Target, an MDMPI C-terminal domain-containing protein from Thermomonosporaceae: MDDGRTPELRLAALAAHLSARRLDVGLDSRGLRVRKAQAKGHVEDTISCRVRPEDGGRLWYFTSGGEPIAPADRVTDAAVFVLGHLAGEGR

Starting nanobody (VHH): QVQLVESGGGSVQAGGSLRLSCAASGSISSIIKMGWFRQAPGKEREGVAALLVLDGSTYYANSVKGRFTVSLDNAKNTVYLQMNSLKPEDTALYYCAAITLEILRRTGGLNYGYWGQGTQVTVSA

In silico complex, binder last:
């Protein structure tokens, strides 16, 4: 029985989608580290996956600053958000 | 541990079709991504197609888009590569490979850690 609702499996799915978009990814105990190369170094963030009480307790992805990204079953939306988030962090 | 066994290779004339199979066994519930690779004599191994197990997303090398289709039969734990409109340049040894959650936990990265033995595809002009 595949249970795609565990936080770790959802982070792995997001990692695969971000890696397909040429981002550098790594998973550890703190969450999913994602890095984008830039002309002068890189930008990065660590994405977590946890229950969001405000949305009926469903799993969501969050930025390191606690900003909600997307429900964890909307992994493509989350990947697009992360790309935009990292572009904004470049300044 | 995951074992991968490819089958379905063979010889075909240009324009023909073949379907490759990759049967997975062992700790298969941990597979997060499956990929098809190929290596022609004297060339580097190259990625051909891939499938994310959790959501079914697929990816293709530009050289095979529109001609090759990867799919998954969860009930049989088997990934397929349907190869249509074959060309002589598709001649290669084709490999199935897998990324598992355990590899991701251990290494921190998305690395293919399980590989099949390969199945030969030969396309004659």
């Amino acid at each position: 029985m595949d249970d795609g609702r565990t936080p770790e499996l959802r982070l792995a799915a997001l990692a695969a989608h971000l890696s397909a978009r040429r981002l550098d990814v790594g998973l550890d105990s703190r969450g999913l580290r994602v890095r984008k190369a830039q002309a002068k170094g890189h930008v990065e963030d660590t994405i977590s996956c946890r229950v969001r009480p405000e949305d009926g307790g469903r799993l969501w992805y969050f930025t390191s600053g606690g900003e909600p990204i997307a429900p964890a079953d909307r992994v493509t939306d989350a990947a697009v958000f992360v790309l935009g988030h990292l572009a904004g962090e470049g300044r | 541990q995951v074992q991968l066994v490819e089958s379905g290779g063979g010889s075909v004339q240009a324009g023909g079709s073949l379907r490759l199979s990759c049967a997975a066994s062992g700790s298969i519930s941990s597979i997060i991504k499956m990929g098809w690779f190929r290596q022609a004599p004297g060339k580097e191994r190259e990625g051909v197609a891939a499938l994310l197990v959790l959501d079914g997303s697929t990816y293709y090398a530009n050289s095979v888009k529109g001609r090759f289709t990867v799919s998954l039969d969860n009930a049989k734990n088997t990934v397929y590569l349907q190869m249509n409109s074959l060309k002589p340049e598709d001649t290669a040894l084709y490999y199935c490979a897998a990324i598992t959650l355990e590899i991701l936990r251990r290494t921190g990265g998305l690395n293919y850690g399980y590989w099949g033995q390969g199945t030969q595809v030969t396309v004659s002009a």

The site is mostly helical. Target A12, A13, A15, A16 and A20 form a low, apolar surface, with E8, L9, H17 and S19 around it and a strand carrying V25 and L27 alongside. Numbering is sequential along each chain and follows no antibody scheme. All structures and binding outcomes here are computed, and none has been tested by experiment.

In the starting design, binder I32 in CDR1 rests on target A12. In CDR2, L52 covers target A16 and H17, and D55 hydrogen bonds to H17. CDR3 lays L101, L104 and L110 across the helix and strand, while its R105 forms a salt bridge with target E8 and its G108 makes a backbone hydrogen bond with target L27.

I32V/L52F is predicted to render the starting nanobody a more potent binder. Binder V32 still sits on target A12, and F52 covers A16 and H17 as the leucine did, perhaps more fully with its flat ring. Binder L54, D55 and L110 pick up target L9, V75 and S19 respectively, while binder Y59 leaves A20 and R105 loses its packing against E8. This design becomes the current lead.

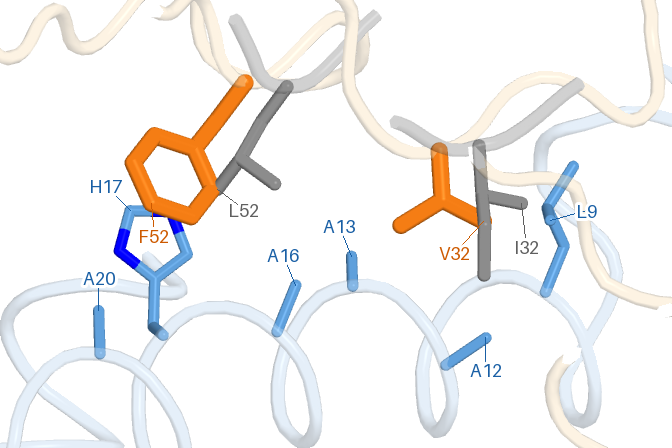
I32V/L52F near target A12, A16 and H17, with old side chains in gray, new ones in orange and target residues in blue. Only one of the repeated predictions is pictured each time, with dashes for its possible hydrogen bonds; the description keeps to bonds found in a majority of the models.

Next is L110W, and the predicted call is sharply reduced binding. Binder L110 lies against target A15, A16 and S19, whereas the tryptophan variant has no reliable placement on the target. Such short target side chains bring the helix backbone close, probably leaving too little room for an indole.

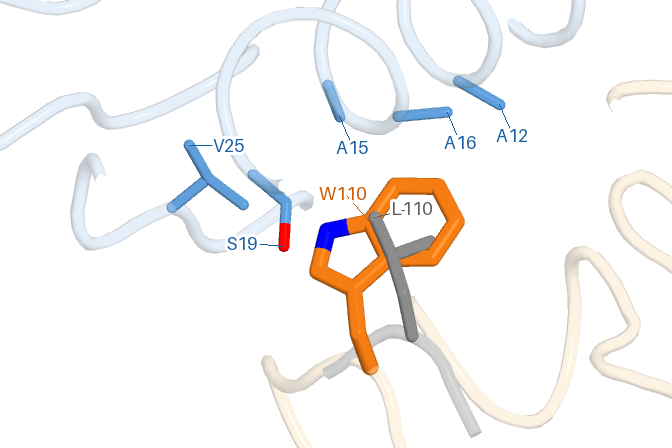
L110W beside target A15, A16, S19 and V25.

Against the current lead, F52Y/L54S/R105L is predicted to leave the nanobody a much poorer binder. In the lead, F52 covers target A16 and H17, L54 touches L9 and A13, and R105 pairs with E8. The variant yields no trustworthy complex. A buried hydroxyl, reduced apolar surface or the missing salt bridge could each be responsible.

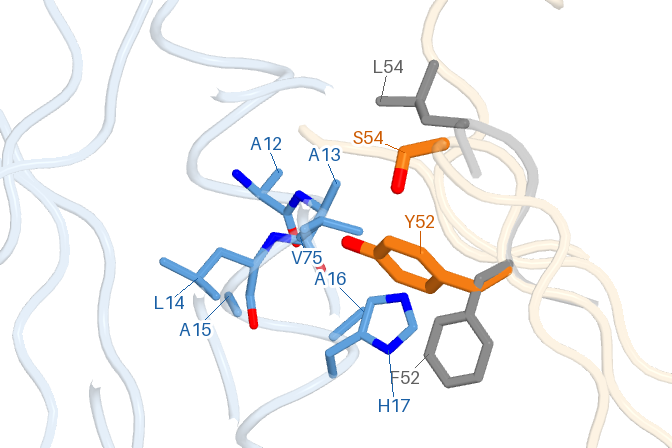
F52Y/L54S laid onto the earlier design's pose, near target A13, A16, H17 and V75.

According to the prediction, the F52R variant binds far worse than the current lead. With the ring over target A16 and H17 gone, no convincing binding mode emerges. This patch seems to suit an apolar side chain, and arginine would bring a charge that is costly to bury.

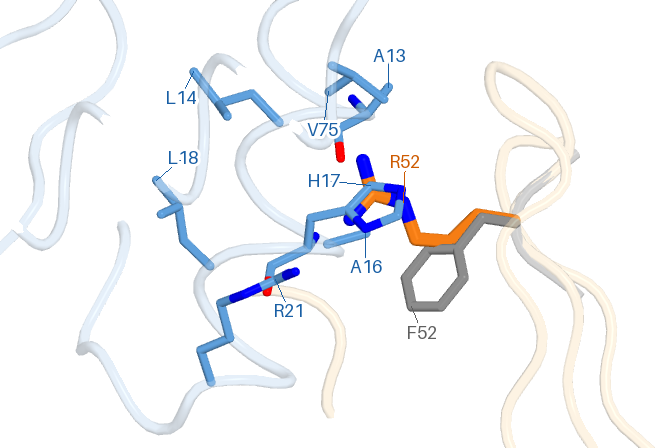
F52R laid onto the earlier design's pose, near target A16, H17 and R21.

Under L110V, the interface is expected to become much stronger. Valine keeps the leucine's contacts with target A15, A16 and S19. The gains come elsewhere: binder V32 adds target L9 and A13, and binder L101 adds A12. A shorter side chain here plausibly lets the neighboring loops settle closer to the helix. L110V is carried into the current lead.

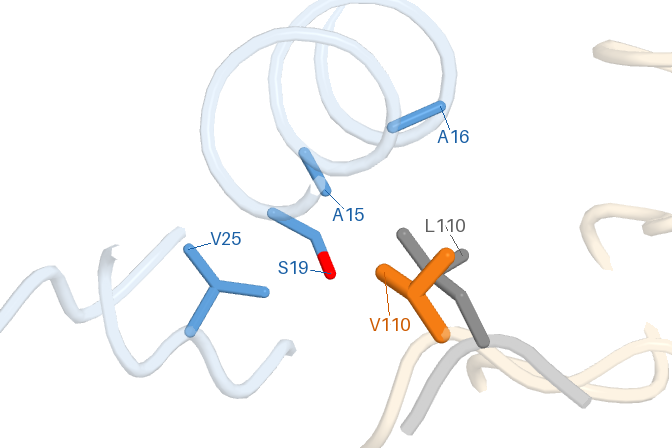
L110V beside target A15, A16, S19 and V25.

Versus the current lead, S30D is modelled to bind about equally well. Serine and aspartate alike only graze target L9 from CDR1, and binder V32 loses its contact with L9. Position 30 appears peripheral enough to tolerate a charge without benefiting from it. The lead keeps S30.

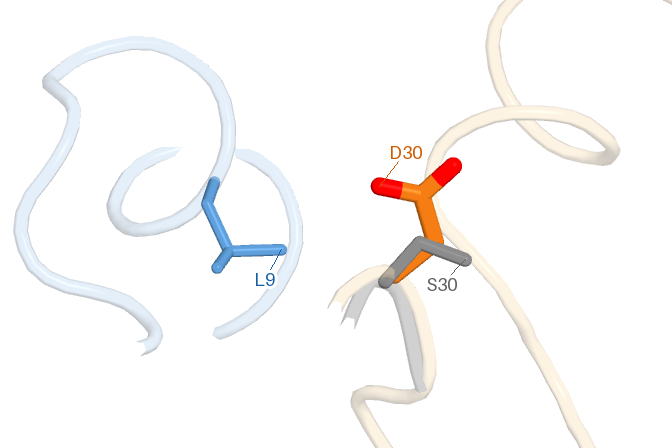
S30D beside target L9.

V32I/L54F renders the nanobody less potent in the prediction. Binder V32 touches target L9, A12 and A13, but I32 reaches only A12, and binder L101 comes off A12. At binder position 54, phenylalanine trades target L9 and R10 for A13 and the loop residues D3 and G4. Those contacts apparently fail to offset the looser fit on the helix, though this design cannot separate the mutations.

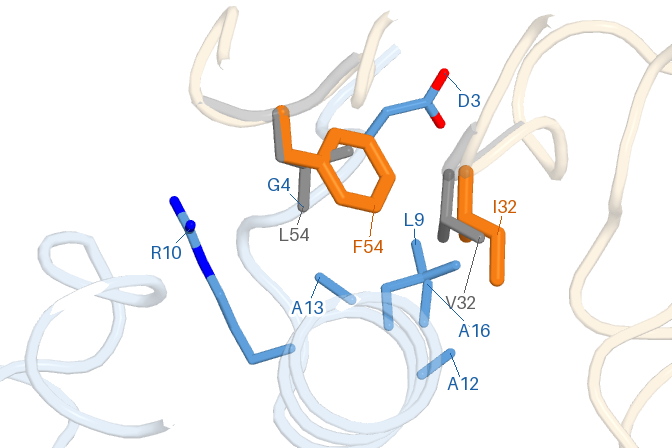
V32I/L54F with target D3, G4, L9, R10, A12 and A13.

For K33I/L54W/V110S, the predicted call is a large drop in binding. In the lead, K33 only skims target A16 and A20, L54 lies on L9 and R10, and V110 on A15, A16 and S19. The variant cannot be placed with confidence. Extra bulk at 54 and lost apolar packing at 110 are both plausible causes, and K33I may contribute.

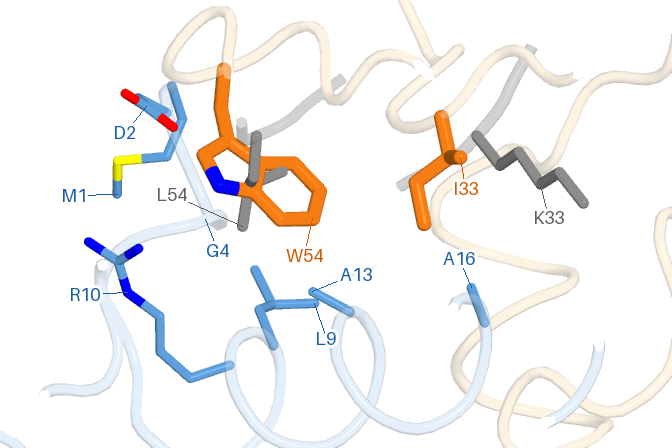
K33I/L54W with target G4, L9, R10, A13 and A16.

Against the current lead, F52Q/L101Y/G109L is predicted to make a far poorer binder. No dependable complex is found, so the cause is uncertain. Glutamine replaces the ring on target A16 and H17 with a polar group, and tyrosine enlarges the side chain fitted against E8, L9 and A12. Leucine adds bulk where binder G109 just brushes target V25.

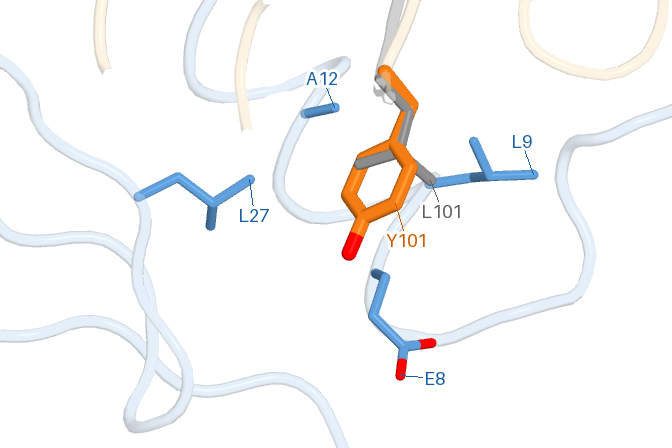
L101Y beside target E8, L9, A12 and L27.

According to the prediction, V32I alone binds worse than the current lead. Isoleucine holds target A12 but gives up L9 and A13, and binder L101 again loses A12. These losses match those in V32I/L54F, so they do not need the phenylalanine. The larger residue touches less of the target, which suggests that its extra carbon props the binder off the helix.

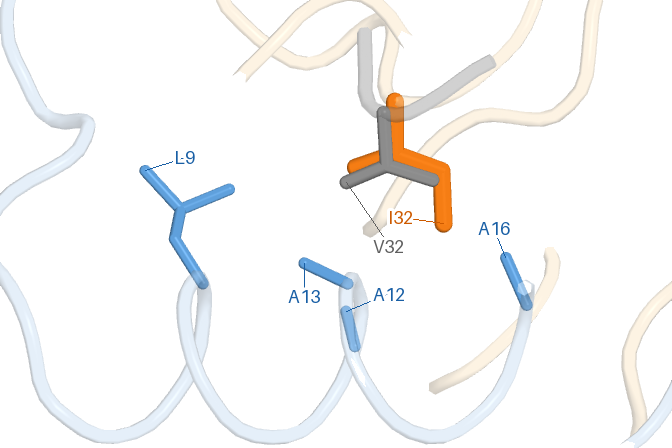
V32I beside target L9, A12, A13 and A16.

Under M34I/E102D/I103V, the modelled interface becomes stronger. None of these binder positions is in sustained contact with the target, before or after. Elsewhere, the backbone hydrogen bond between binder G108 and target L27, seen in the starting design, returns. Binder V110 also reaches target V25, while R105 loses packing against E8. The effect may be indirect, through how CDR3 sits against the strand, and no single mutation can take the credit. All three enter the current lead.

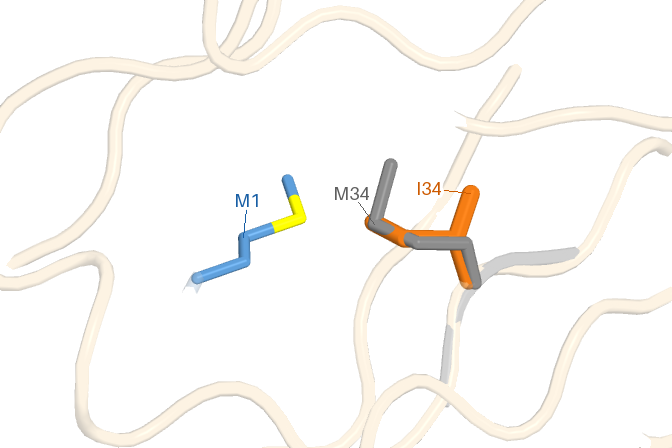
M34I shown with target M1.

Versus the current lead, V32I/V110L/N111D is computed to bind far worse. Binder I32 again keeps only target A12, and L110 retains A15 and A16 but loses S19 and V25. Binder L101 leaves A12, and G108 loses its hydrogen bond to L27. Position 111 makes no lasting contact as either residue. The result agrees with the single mutations at 32 and 110, where valine is preferred.

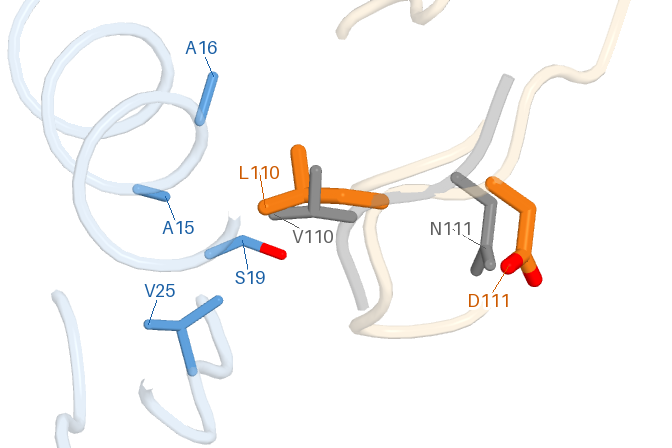
V110L/N111D with target A15, A16, S19 and V25.

V32I/K33Y/R106A is predicted to render the nanobody much less potent. In the lead, V32 meets target L9, A12 and A13, K33 lightly touches A16 and A20, and R106 has no regular partner on the target. The variant has no credible bound arrangement. Earlier V32I designs still dock, so K33Y or R106A probably adds to the damage, perhaps through tyrosine crowding the helix.

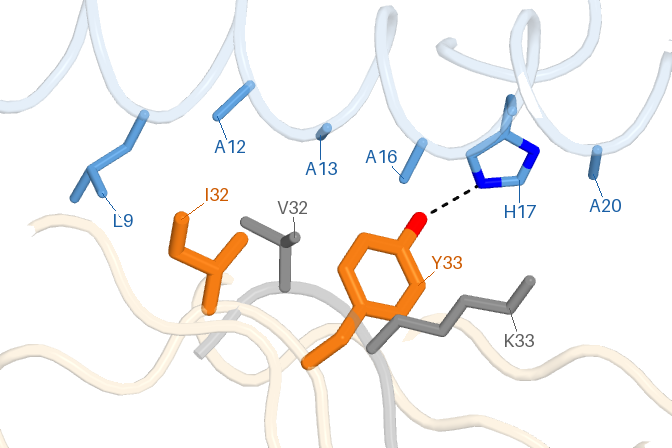
V32I/K33Y with target L9, A12, A13, A16 and A20.

Next is V110T, and the predicted call is reduced binding. Threonine stays on target A15 and S19 and adds a hydrogen bond to S19, but loses A16 and V25. Binder L54 shifts from target R10 to A13, and binder L101 leaves A12. Threonine is nearly valine's shape, so the hydrogen bond seems a poor exchange for a methyl group in these apolar surroundings.

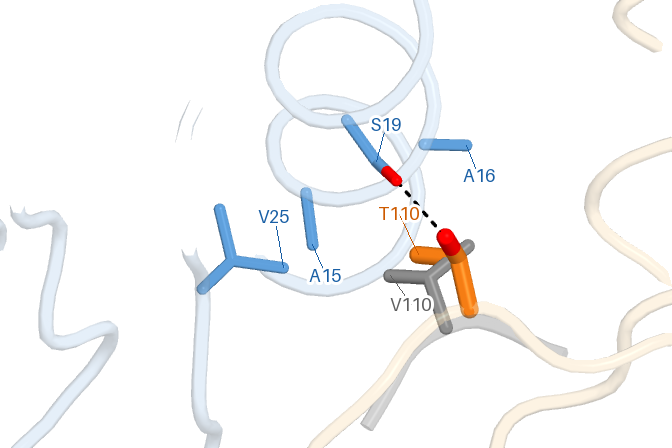
V110T beside target A15, A16, S19 and V25.

Against the current lead, S29R/I31L/I34N is predicted to leave binding about unchanged. Binder R29 skirts target D3 and L9 as serine did, and now G4 too. Binder L31 comes just within reach of L9, and position 34 stays off the interface. Binder V32, L101 and V110 lose target A13, A12 and V25 respectively, and the contacts do not explain why this costs so little. The mutations are not kept.

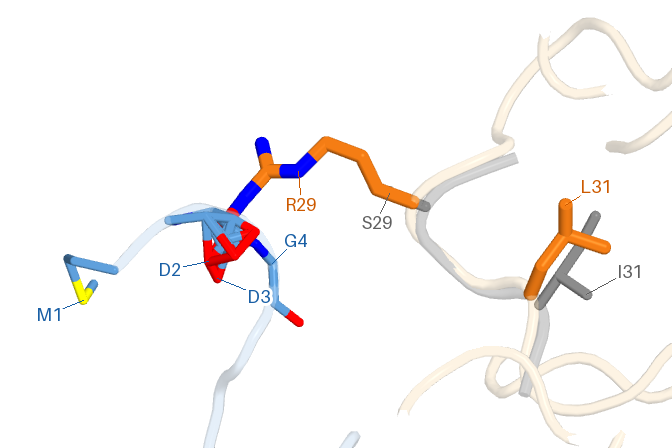
S29R/I31L with target M1, D2, D3 and G4.

According to the prediction, the L101R variant binds far worse than the current lead. Binder L101 nestles against target E8, L9 and A12, and with arginine no reliable complex forms. Although the nearby E8 offers an opposite charge, the position appears to need compact, apolar packing.

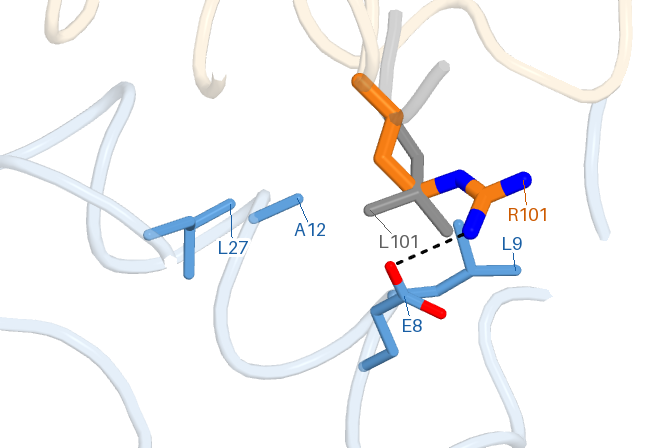
L101R beside target E8, L9, A12 and L27.

The best design overall carries I32V/M34I/L52F/E102D/I103V/L110V and is predicted to bind far better than the start, with a confidently modelled interface.

Final sequence: QVQLVESGGGSVQAGGSLRLSCAASGSISSIVKIGWFRQAPGKEREGVAALFVLDGSTYYANSVKGRFTVSLDNAKNTVYLQMNSLKPEDTALYYCAAITLDVLRRTGGVNYGYWGQGTQVTVSA

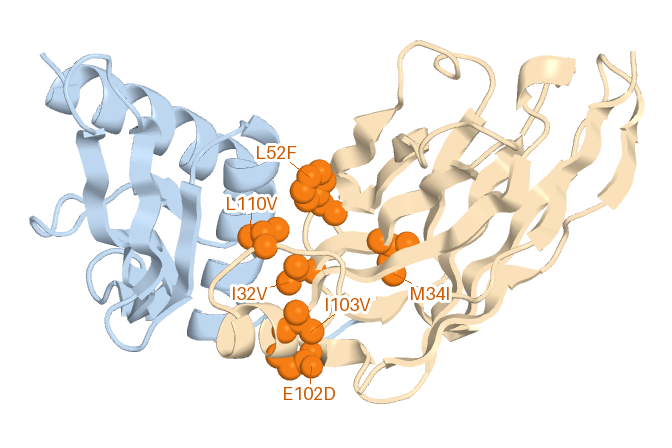
The final complex, with the target in pale blue, the binder in pale orange and side chains that differ from the start as orange spheres.

The predictions favor close, apolar packing on this target's alanine-rich helix. Valine is the best residue tried at binder position 32, over target L9, A12 and A13, and at 110, over A15, A16, S19 and V25. Phenylalanine at 52 suits target A16 and H17, though its gain over leucine is never isolated. Binder leucines fill out the surface: L54 on target G4, L9 and R10, L101 on E8, L9 and A12, and L104 on A12 and L27.

Around this core, the favored design keeps polar links from binder D55 to target H17, R105 to E8, and the G108 backbone to L27. Outside the contact surface, M34I/E102D/I103V helps as a set, while the mutations tried at binder positions 29 to 31 bring no predicted gain. The predictions argue against isoleucine at 32, larger or polar side chains at 110, and arginine at 52 or 101.